The target was the divalent-cation tolerance protein CutA from Oikopleura dioica: MSSAAIMMITCPSIAVAKKLARSAVKSRLAACGNIIPGMTSIYEWKGEICEEEEAYLLLKTQKSMSEAVIKFVKENHPYDVPCIVSVPLDSGNPEFLKWVKDQTGEK

The starting design was an 85-residue minibinder: SRHQREIVEDLKYVTRAGNRRADDPNGESFRKFAKFLLWVIEGLIEENKDSHPAAAAMLRDIHAKVEALVAAGGDRFDDVLEILN

Two binder helices and their connecting loop covered the site. The first helix ran from CutA's Pro12 and Ser13 to strands bearing aromatic Tyr43 and Trp45 and acidic Glu52 and Glu54. The loop met CutA's Asp80, while the second helix lay across the target's Asn76–Pro78 stretch and the helix carrying Val16, Lys19 and Arg22.

All structures and binding outcomes here were computed, not measured. Each mutant was built on the best design so far, called the working design, and compared with it.

## Mutant 1: A22G

Ala22, in the binder's loop, only grazed CutA's Trp45, Lys46 and Asp80. The binding outlook for A22G was likely negative. The mutant could not be placed reliably on the target. Glycine may have loosened the loop, though no contacts were available to confirm that.

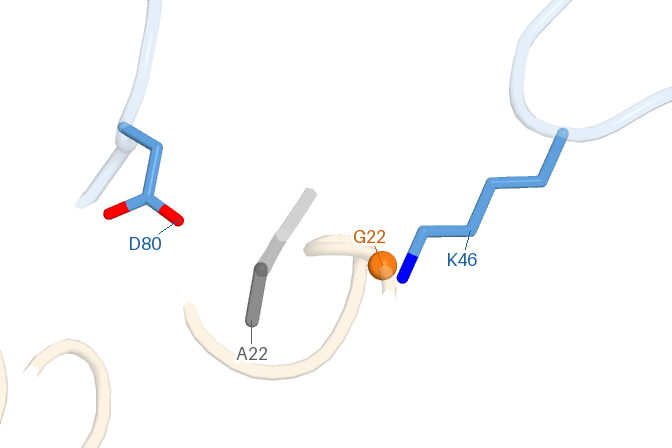
A22G overlaid on the earlier design's pose, with the old side chain gray, the new one orange and target residues Lys46 and Asp80 blue. The close-ups each come from a single predicted structure, whose polar contacts are dashed; the text counts only contacts that most of the models share.

## Mutant 2: Y13F/A17V

On the first helix, Tyr13 hydrogen-bonded to the backbone of CutA's Glu53, and Ala17 brushed the target's Pro12, Glu52 and Tyr79. Put simply, Y13F/A17V was predicted to make the binder stick less tightly. No dependable complex emerged. Phenylalanine lacks tyrosine's hydrogen-bonding hydroxyl, and valine is bulkier than alanine and less comfortable in a helix, so either swap could have hurt.

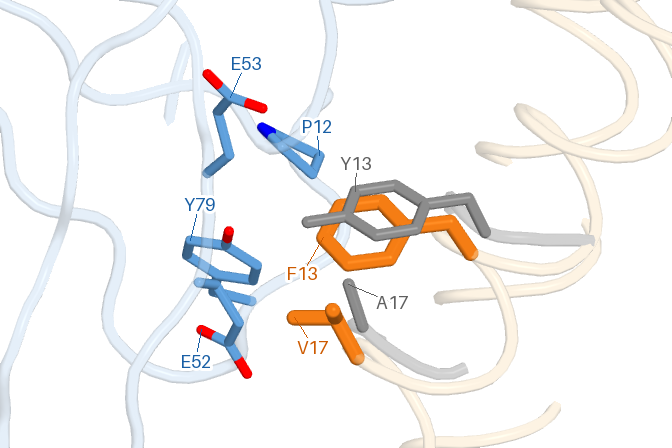
Y13F/A17V beside CutA's Pro12, Glu52, Glu53 and Tyr79.

## Mutant 3: R21M/W39Q

The binder's Arg21 rested against CutA's Tyr43 and Tyr79 and formed a salt bridge with Glu54. Trp39, on the second helix, covered the target's Lys19, Leu20, Ser23 and Asn76. According to the structural model, R21M/W39Q sharply decreased binding. Its position on CutA was uncertain, plausibly because both helices had lost a large anchor at once.

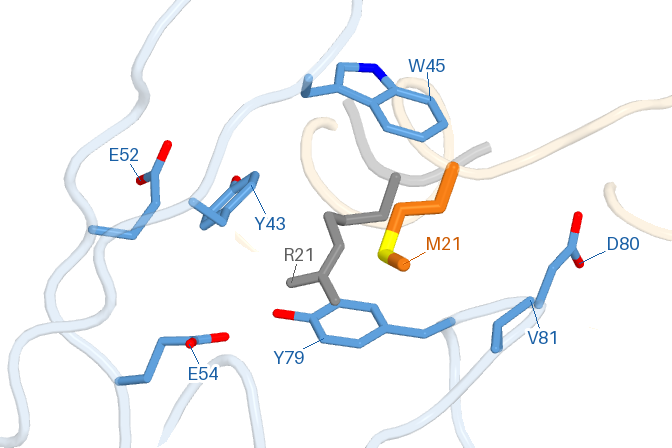
R21M among CutA's Tyr43, Trp45, Glu52, Glu54 and Tyr79.

## Mutant 4: Y13K/D23L

The binder's Tyr13 bonded to the backbone of CutA's Glu53, while Asp23 in the binder's loop used its own backbone to bond with the target's Asp80. Y13K/D23L was expected to bind far more strongly than the working design, and it took over that role.

Lys13 reached the backbones of both Pro12 and Glu53 on CutA. Leu23 kept the loop's hydrogen bond and nestled against the target's Trp45, Asp80 and Val81, and the binder's Ala17 settled onto CutA's Tyr79. Leucine probably relieved repulsion between two acids while adding nonpolar contact, but the credit could not be divided between the swaps.

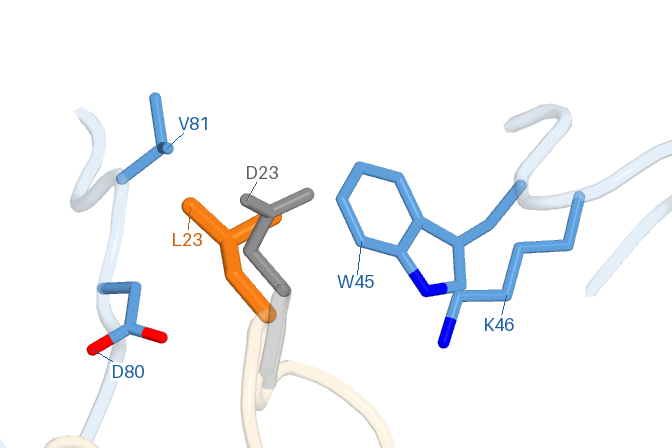
D23L with CutA's Trp45, Lys46, Asp80 and Val81.

## Mutant 5: D10N/V40A

Asp10 on the first helix hydrogen-bonded to CutA's Ser13, and Val40 on the second just reached the target's Lys19. The predicted outlook for D10N/V40A was negative. Asn10 merely skimmed CutA's Ser13 and Ala15. Ala40 stayed at the edge of the target's Lys19, which gained a bond from the backbone of the binder's Trp39. The lost serine bond or the smaller nonpolar side chain may have outweighed that gain.

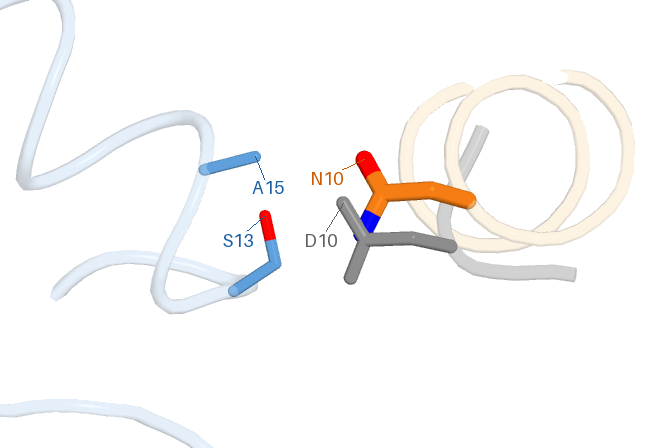
D10N near CutA's Ser13 and Ala15.

## Mutant 6: F36Q

Phe36, on the second helix, sat against CutA's Val16, Asn76, His77 and Pro78. In short, F36Q was predicted to stick about as tightly as before, and it was not kept.

Gln36 lost the target's Val16 but held the other neighbors and bonded to the backbone of Glu75. The binder's Lys13, Arg20 and Val40 also picked up contacts with CutA's Ser13, Cys50 and Ala15, respectively. Together these gains apparently made up for the ring.

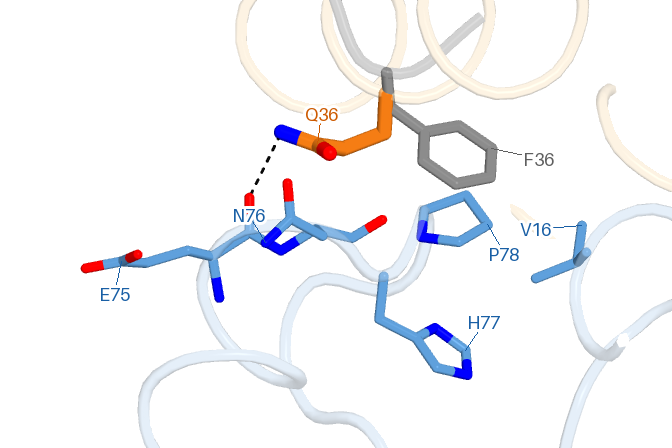
F36Q with CutA's Val16, Glu75, Asn76, His77 and Pro78.

## Mutant 7: K13A/A17V/E47A

The binder's Lys13 bonded to the backbones of CutA's Pro12 and Glu53, its Ala17 touched the target's Tyr79, and its Glu47 paired with the target's Arg22. In the model, K13A/A17V/E47A greatly reduced binding. No trustworthy arrangement was found. Removing polar links from both helices was a likely cause, and valine may have added crowding.

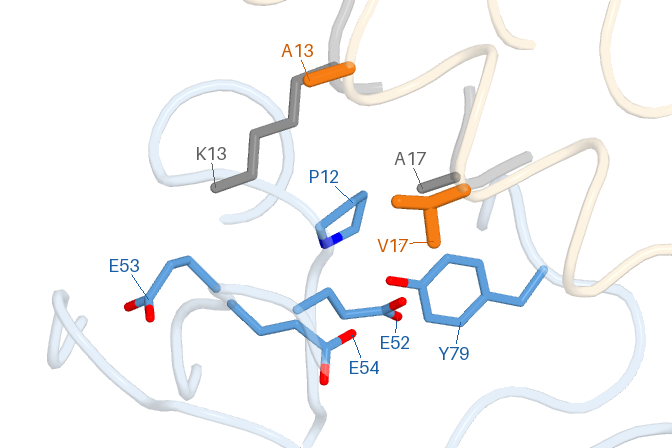
K13A/A17V near CutA's Pro12, Glu52, Glu53, Glu54 and Tyr79.

## Mutant 8: R2Q/K35R/K49E

Arg2 on the first helix, and Lys35 and Lys49 on the second, made no lasting contact with CutA. R2Q/K35R/K49E was predicted to bind more strongly, and it became the working design. The new residues made no lasting contact either, so the interface did not explain the gain.

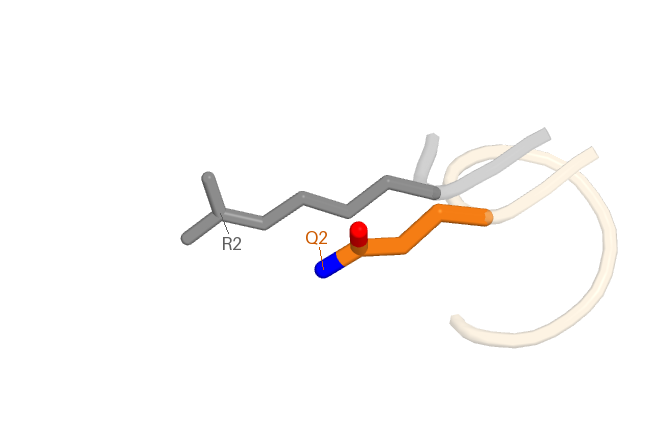
R2Q, with no target residue near enough to draw.

## Mutant 9: A22N/F33N/G43N

The backbone of the binder's Ala22 now bonded to CutA's Lys46. On the second helix, Phe33 leaned on the target's Pro78 and Gly43 grazed its Lys19. The computed outlook for A22N/F33N/G43N was strongly negative. The model found no convincing placement. Losing the ring against proline may have mattered, as may fitting asparagine where very small residues had been.

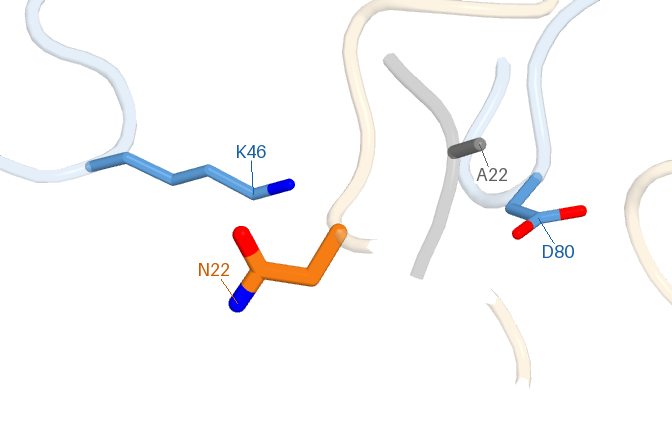
A22N overlaid on the earlier design's pose, near CutA's Lys46 and Asp80.

## Mutant 10: R21I/L23I

The binder's Arg21 lay against CutA's Tyr43 and Tyr79, hydrogen-bonded to the former, and paired with Glu52 and Glu54. Leu23 in the loop contacted the target's Trp45 and Asp80. Put simply, R21I/L23I made the modelled binder stick far less tightly.

Ile21 touched CutA's Tyr43, Trp45 and Tyr79 but made no polar links. Ile23 held the target's Asp80 and lost Trp45. Both the missing charge and isoleucine's branching near the backbone could have contributed.

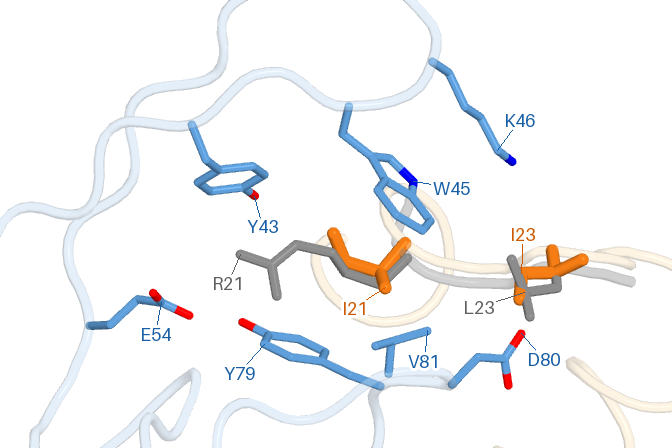
R21I/L23I with CutA's Tyr43, Trp45, Glu54, Tyr79 and Asp80.

## Mutant 11: V40L

Val40, on the second helix, by now rested against CutA's Lys19. According to the structural model, V40L greatly increased binding, and the swap joined the working design.

Leu40 spanned the target's Ala15, Val16 and Lys19, and its neighbor Trp39 gained contact with CutA's Phe72. The longer side chain probably filled a gap between the binder and target helices. The gain came even though the binder's Arg21 lost its salt bridge to CutA's Glu52.

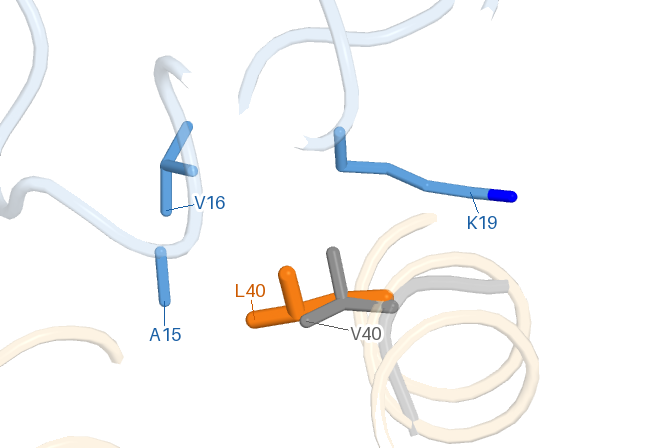
V40L beside CutA's Ala15, Val16 and Lys19.

## Mutant 12: K32L/F36A

On the second helix, Lys32 bonded to the backbone of CutA's Lys74, and Phe36 covered the target's Val16 and Asn76–Pro78. K32L/F36A was expected to bind more weakly than the working design.

Leu32 scarcely reached CutA's Asp80, Ala36 retained only the target's His77 and Pro78, and Leu40 slipped off the target's Lys19. New salt bridges from the binder's Arg21 and a hydrogen bond from its Arg35 apparently could not offset those losses.

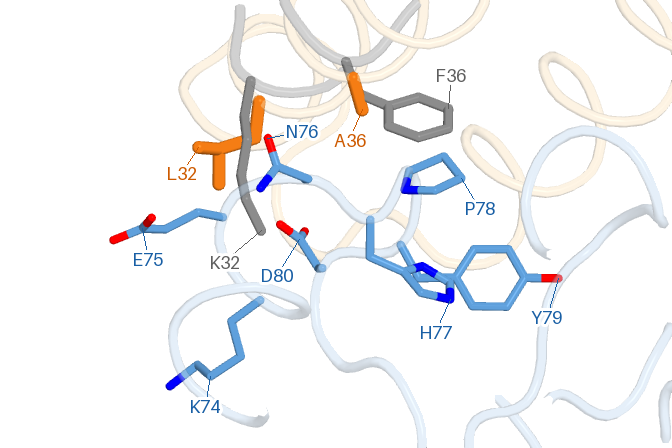
K32L/F36A along CutA's Lys74–Asp80 stretch.

## Mutant 13: D10H/A17F/W39Y

The binder's Asp10 bonded to CutA's Ser13, its Ala17 met the target's Tyr79, and its Trp39 spread over the target's Lys19, Leu20, Ser23, Phe72 and Asn76. The predicted outlook for D10H/A17F/W39Y was strongly negative.

His10 kept the hydrogen bond and Phe17 added CutA's Pro12, Glu52 and Glu54, but Tyr39 held only the target's Lys19. The binder's Val14 and Leu40 lost some packing, and its Arg20 traded a backbone bond to CutA's Trp45 for other contacts. The smaller ring at 39 probably left surface uncovered, while bulk at 17 may have shifted the first helix.

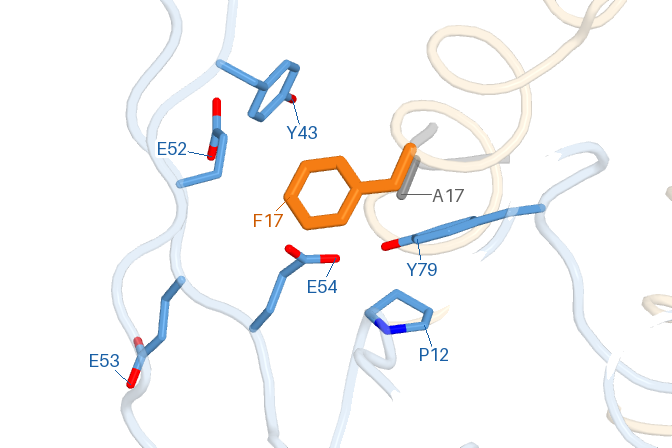
A17F among CutA's Pro12, Tyr43, Glu52, Glu54 and Tyr79.

## Mutant 14: G18N/L23F/K32E

Gly18 on the first helix brushed CutA's Pro78 and Tyr79. The binder's Leu23 contacted the target's Trp45 and Asp80, and its Lys32 bonded to the backbone of CutA's Lys74. In short, G18N/L23F/K32E was predicted to stick far less tightly.

Asn18 bonded to the backbone of CutA's Tyr79, and Phe23 kept leucine's contacts while adding the target's Val81. Glu32, however, sat close to CutA's similarly charged Asp80, and the binder's Lys13, Ala17 and Phe33 all lost contacts. Repulsion was a plausible culprit, perhaps alongside crowding at 18.

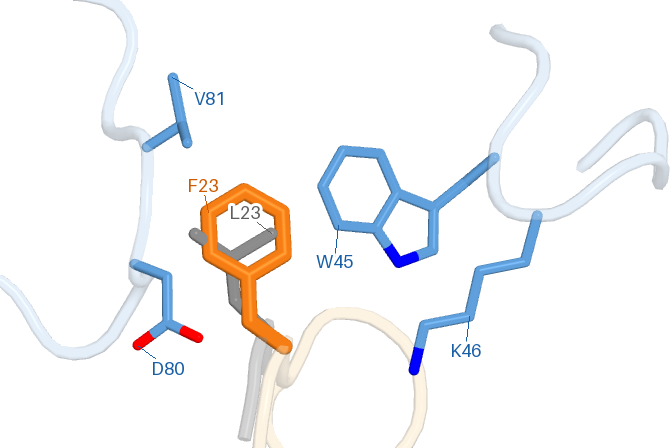
L23F with CutA's Trp45, Lys46, Asp80 and Val81.

## Mutant 15: R21M/K32R/F36Y

The binder's Arg21 lay on CutA's Tyr43 and Tyr79, its Lys32 bonded to the target's Lys74 backbone, and its Phe36 covered the target's Val16 and Asn76–Pro78. In the model, R21M/K32R/F36Y sharply decreased binding.

Met21 added CutA's Trp45, and Tyr36 kept the old ring's partners. Arg32 bonded to the target's His77–Tyr79 backbone and paired with Asp80. Although the binder's Val14 lost CutA's Pro12, the contacts did not explain so large a drop.

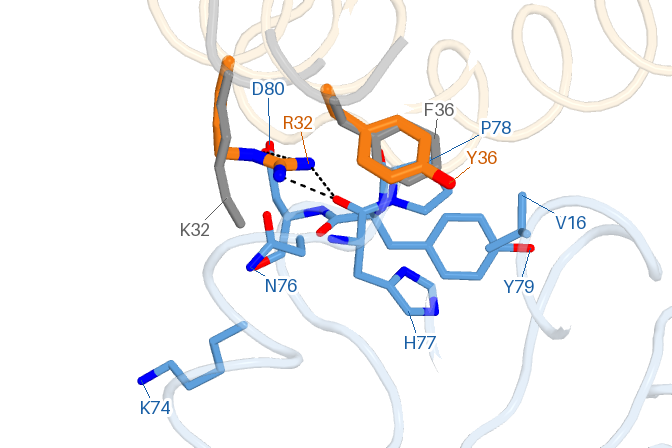
K32R/F36Y near CutA's Val16, Lys74 and Asn76–Asp80.

## Mutant 16: E49K

Glu49, on the second helix, had no consistent partner on CutA. E49K was expected to bind on par with the working design, so glutamate stayed. Lys49 found no partner either. The binder's Arg35 gained a bond to the backbone of CutA's Glu75, while the binder's Lys32 lost its own backbone partner. This reversal suggested that the benefit of R2Q/K35R/K49E owed little to position 49.

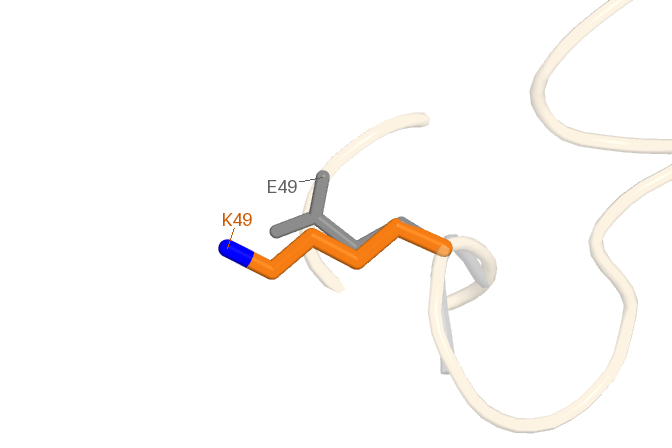
E49K, with no target residue near enough to draw.

## Mutant 17: R21W/F36N

The binder's Arg21 rested on CutA's Tyr43 and Tyr79, and its Phe36 on the target's Val16 and Asn76–Pro78. The computed outlook for R21W/F36N was strongly negative.

Trp21 added CutA's Trp45. Asn36 bonded to the target's Glu75 backbone, as glutamine had, but lost Pro78 as well as Val16. The binder's Trp39 and Glu47 also shed some packing. Asparagine may have been too short, and losing arginine may have added to the cost.

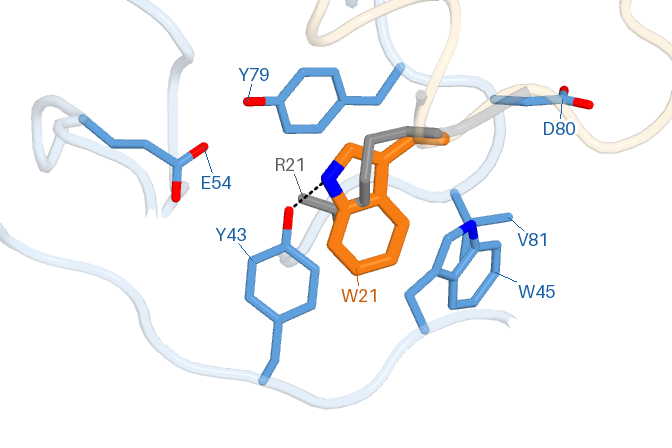
R21W among CutA's Tyr43, Trp45, Glu54 and Tyr79.

## What CutA wanted from a binder

The best design carried R2Q/Y13K/D23L/K35R/V40L/K49E. It had a confidently modelled interface and was predicted to bind far better than the start.

Its sequence was: SQHQREIVEDLKKVTRAGNRRALDPNGESFRKFARFLLWLIEGLIEENEDSHPAAAAMLRDIHAKVEALVAAGGDRFDDVLEILN

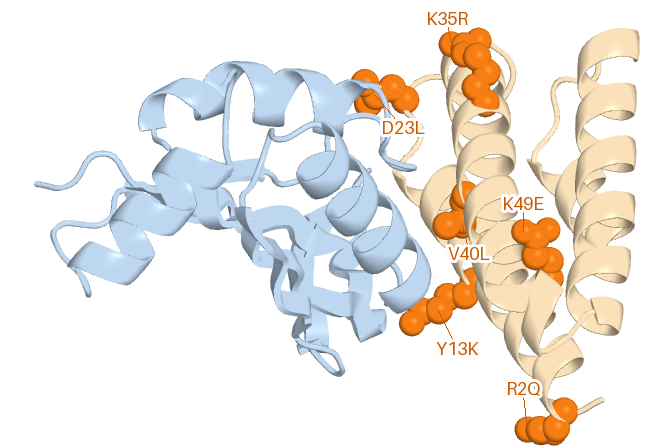
The final complex, with CutA pale blue, the binder pale orange and side chains that differ from the start as orange spheres.

The predictions most clearly favored leucine at binder position 40, long enough to reach CutA's Ala15, Val16 and Lys19. Around it, the binder's Val14, Phe33, Phe36 and Trp39 formed a nonpolar face over that target helix and the Asn76–Pro78 loop. Position 36 also accepted glutamine.

The model favored Lys13 and Leu23 as a pair in the binder, the lysine bonding to target backbone and the leucine lying against CutA's Trp45 and Asp80. The best design also kept polar links from its Asp10, Arg20, Ser29, Lys32 and Glu47 to CutA's Ser13, Glu52, Asp80, Lys74 backbone and Arg22, respectively.

The predictions argued against glycine at binder position 22. Less directly, since the swaps came in groups, they disfavored larger residues at 17, an acid at 32 and smaller residues at 39. They also favored keeping the binder's Arg21 against CutA's Tyr43 and Tyr79: every mutant that replaced it, always alongside other swaps, was predicted to bind far worse.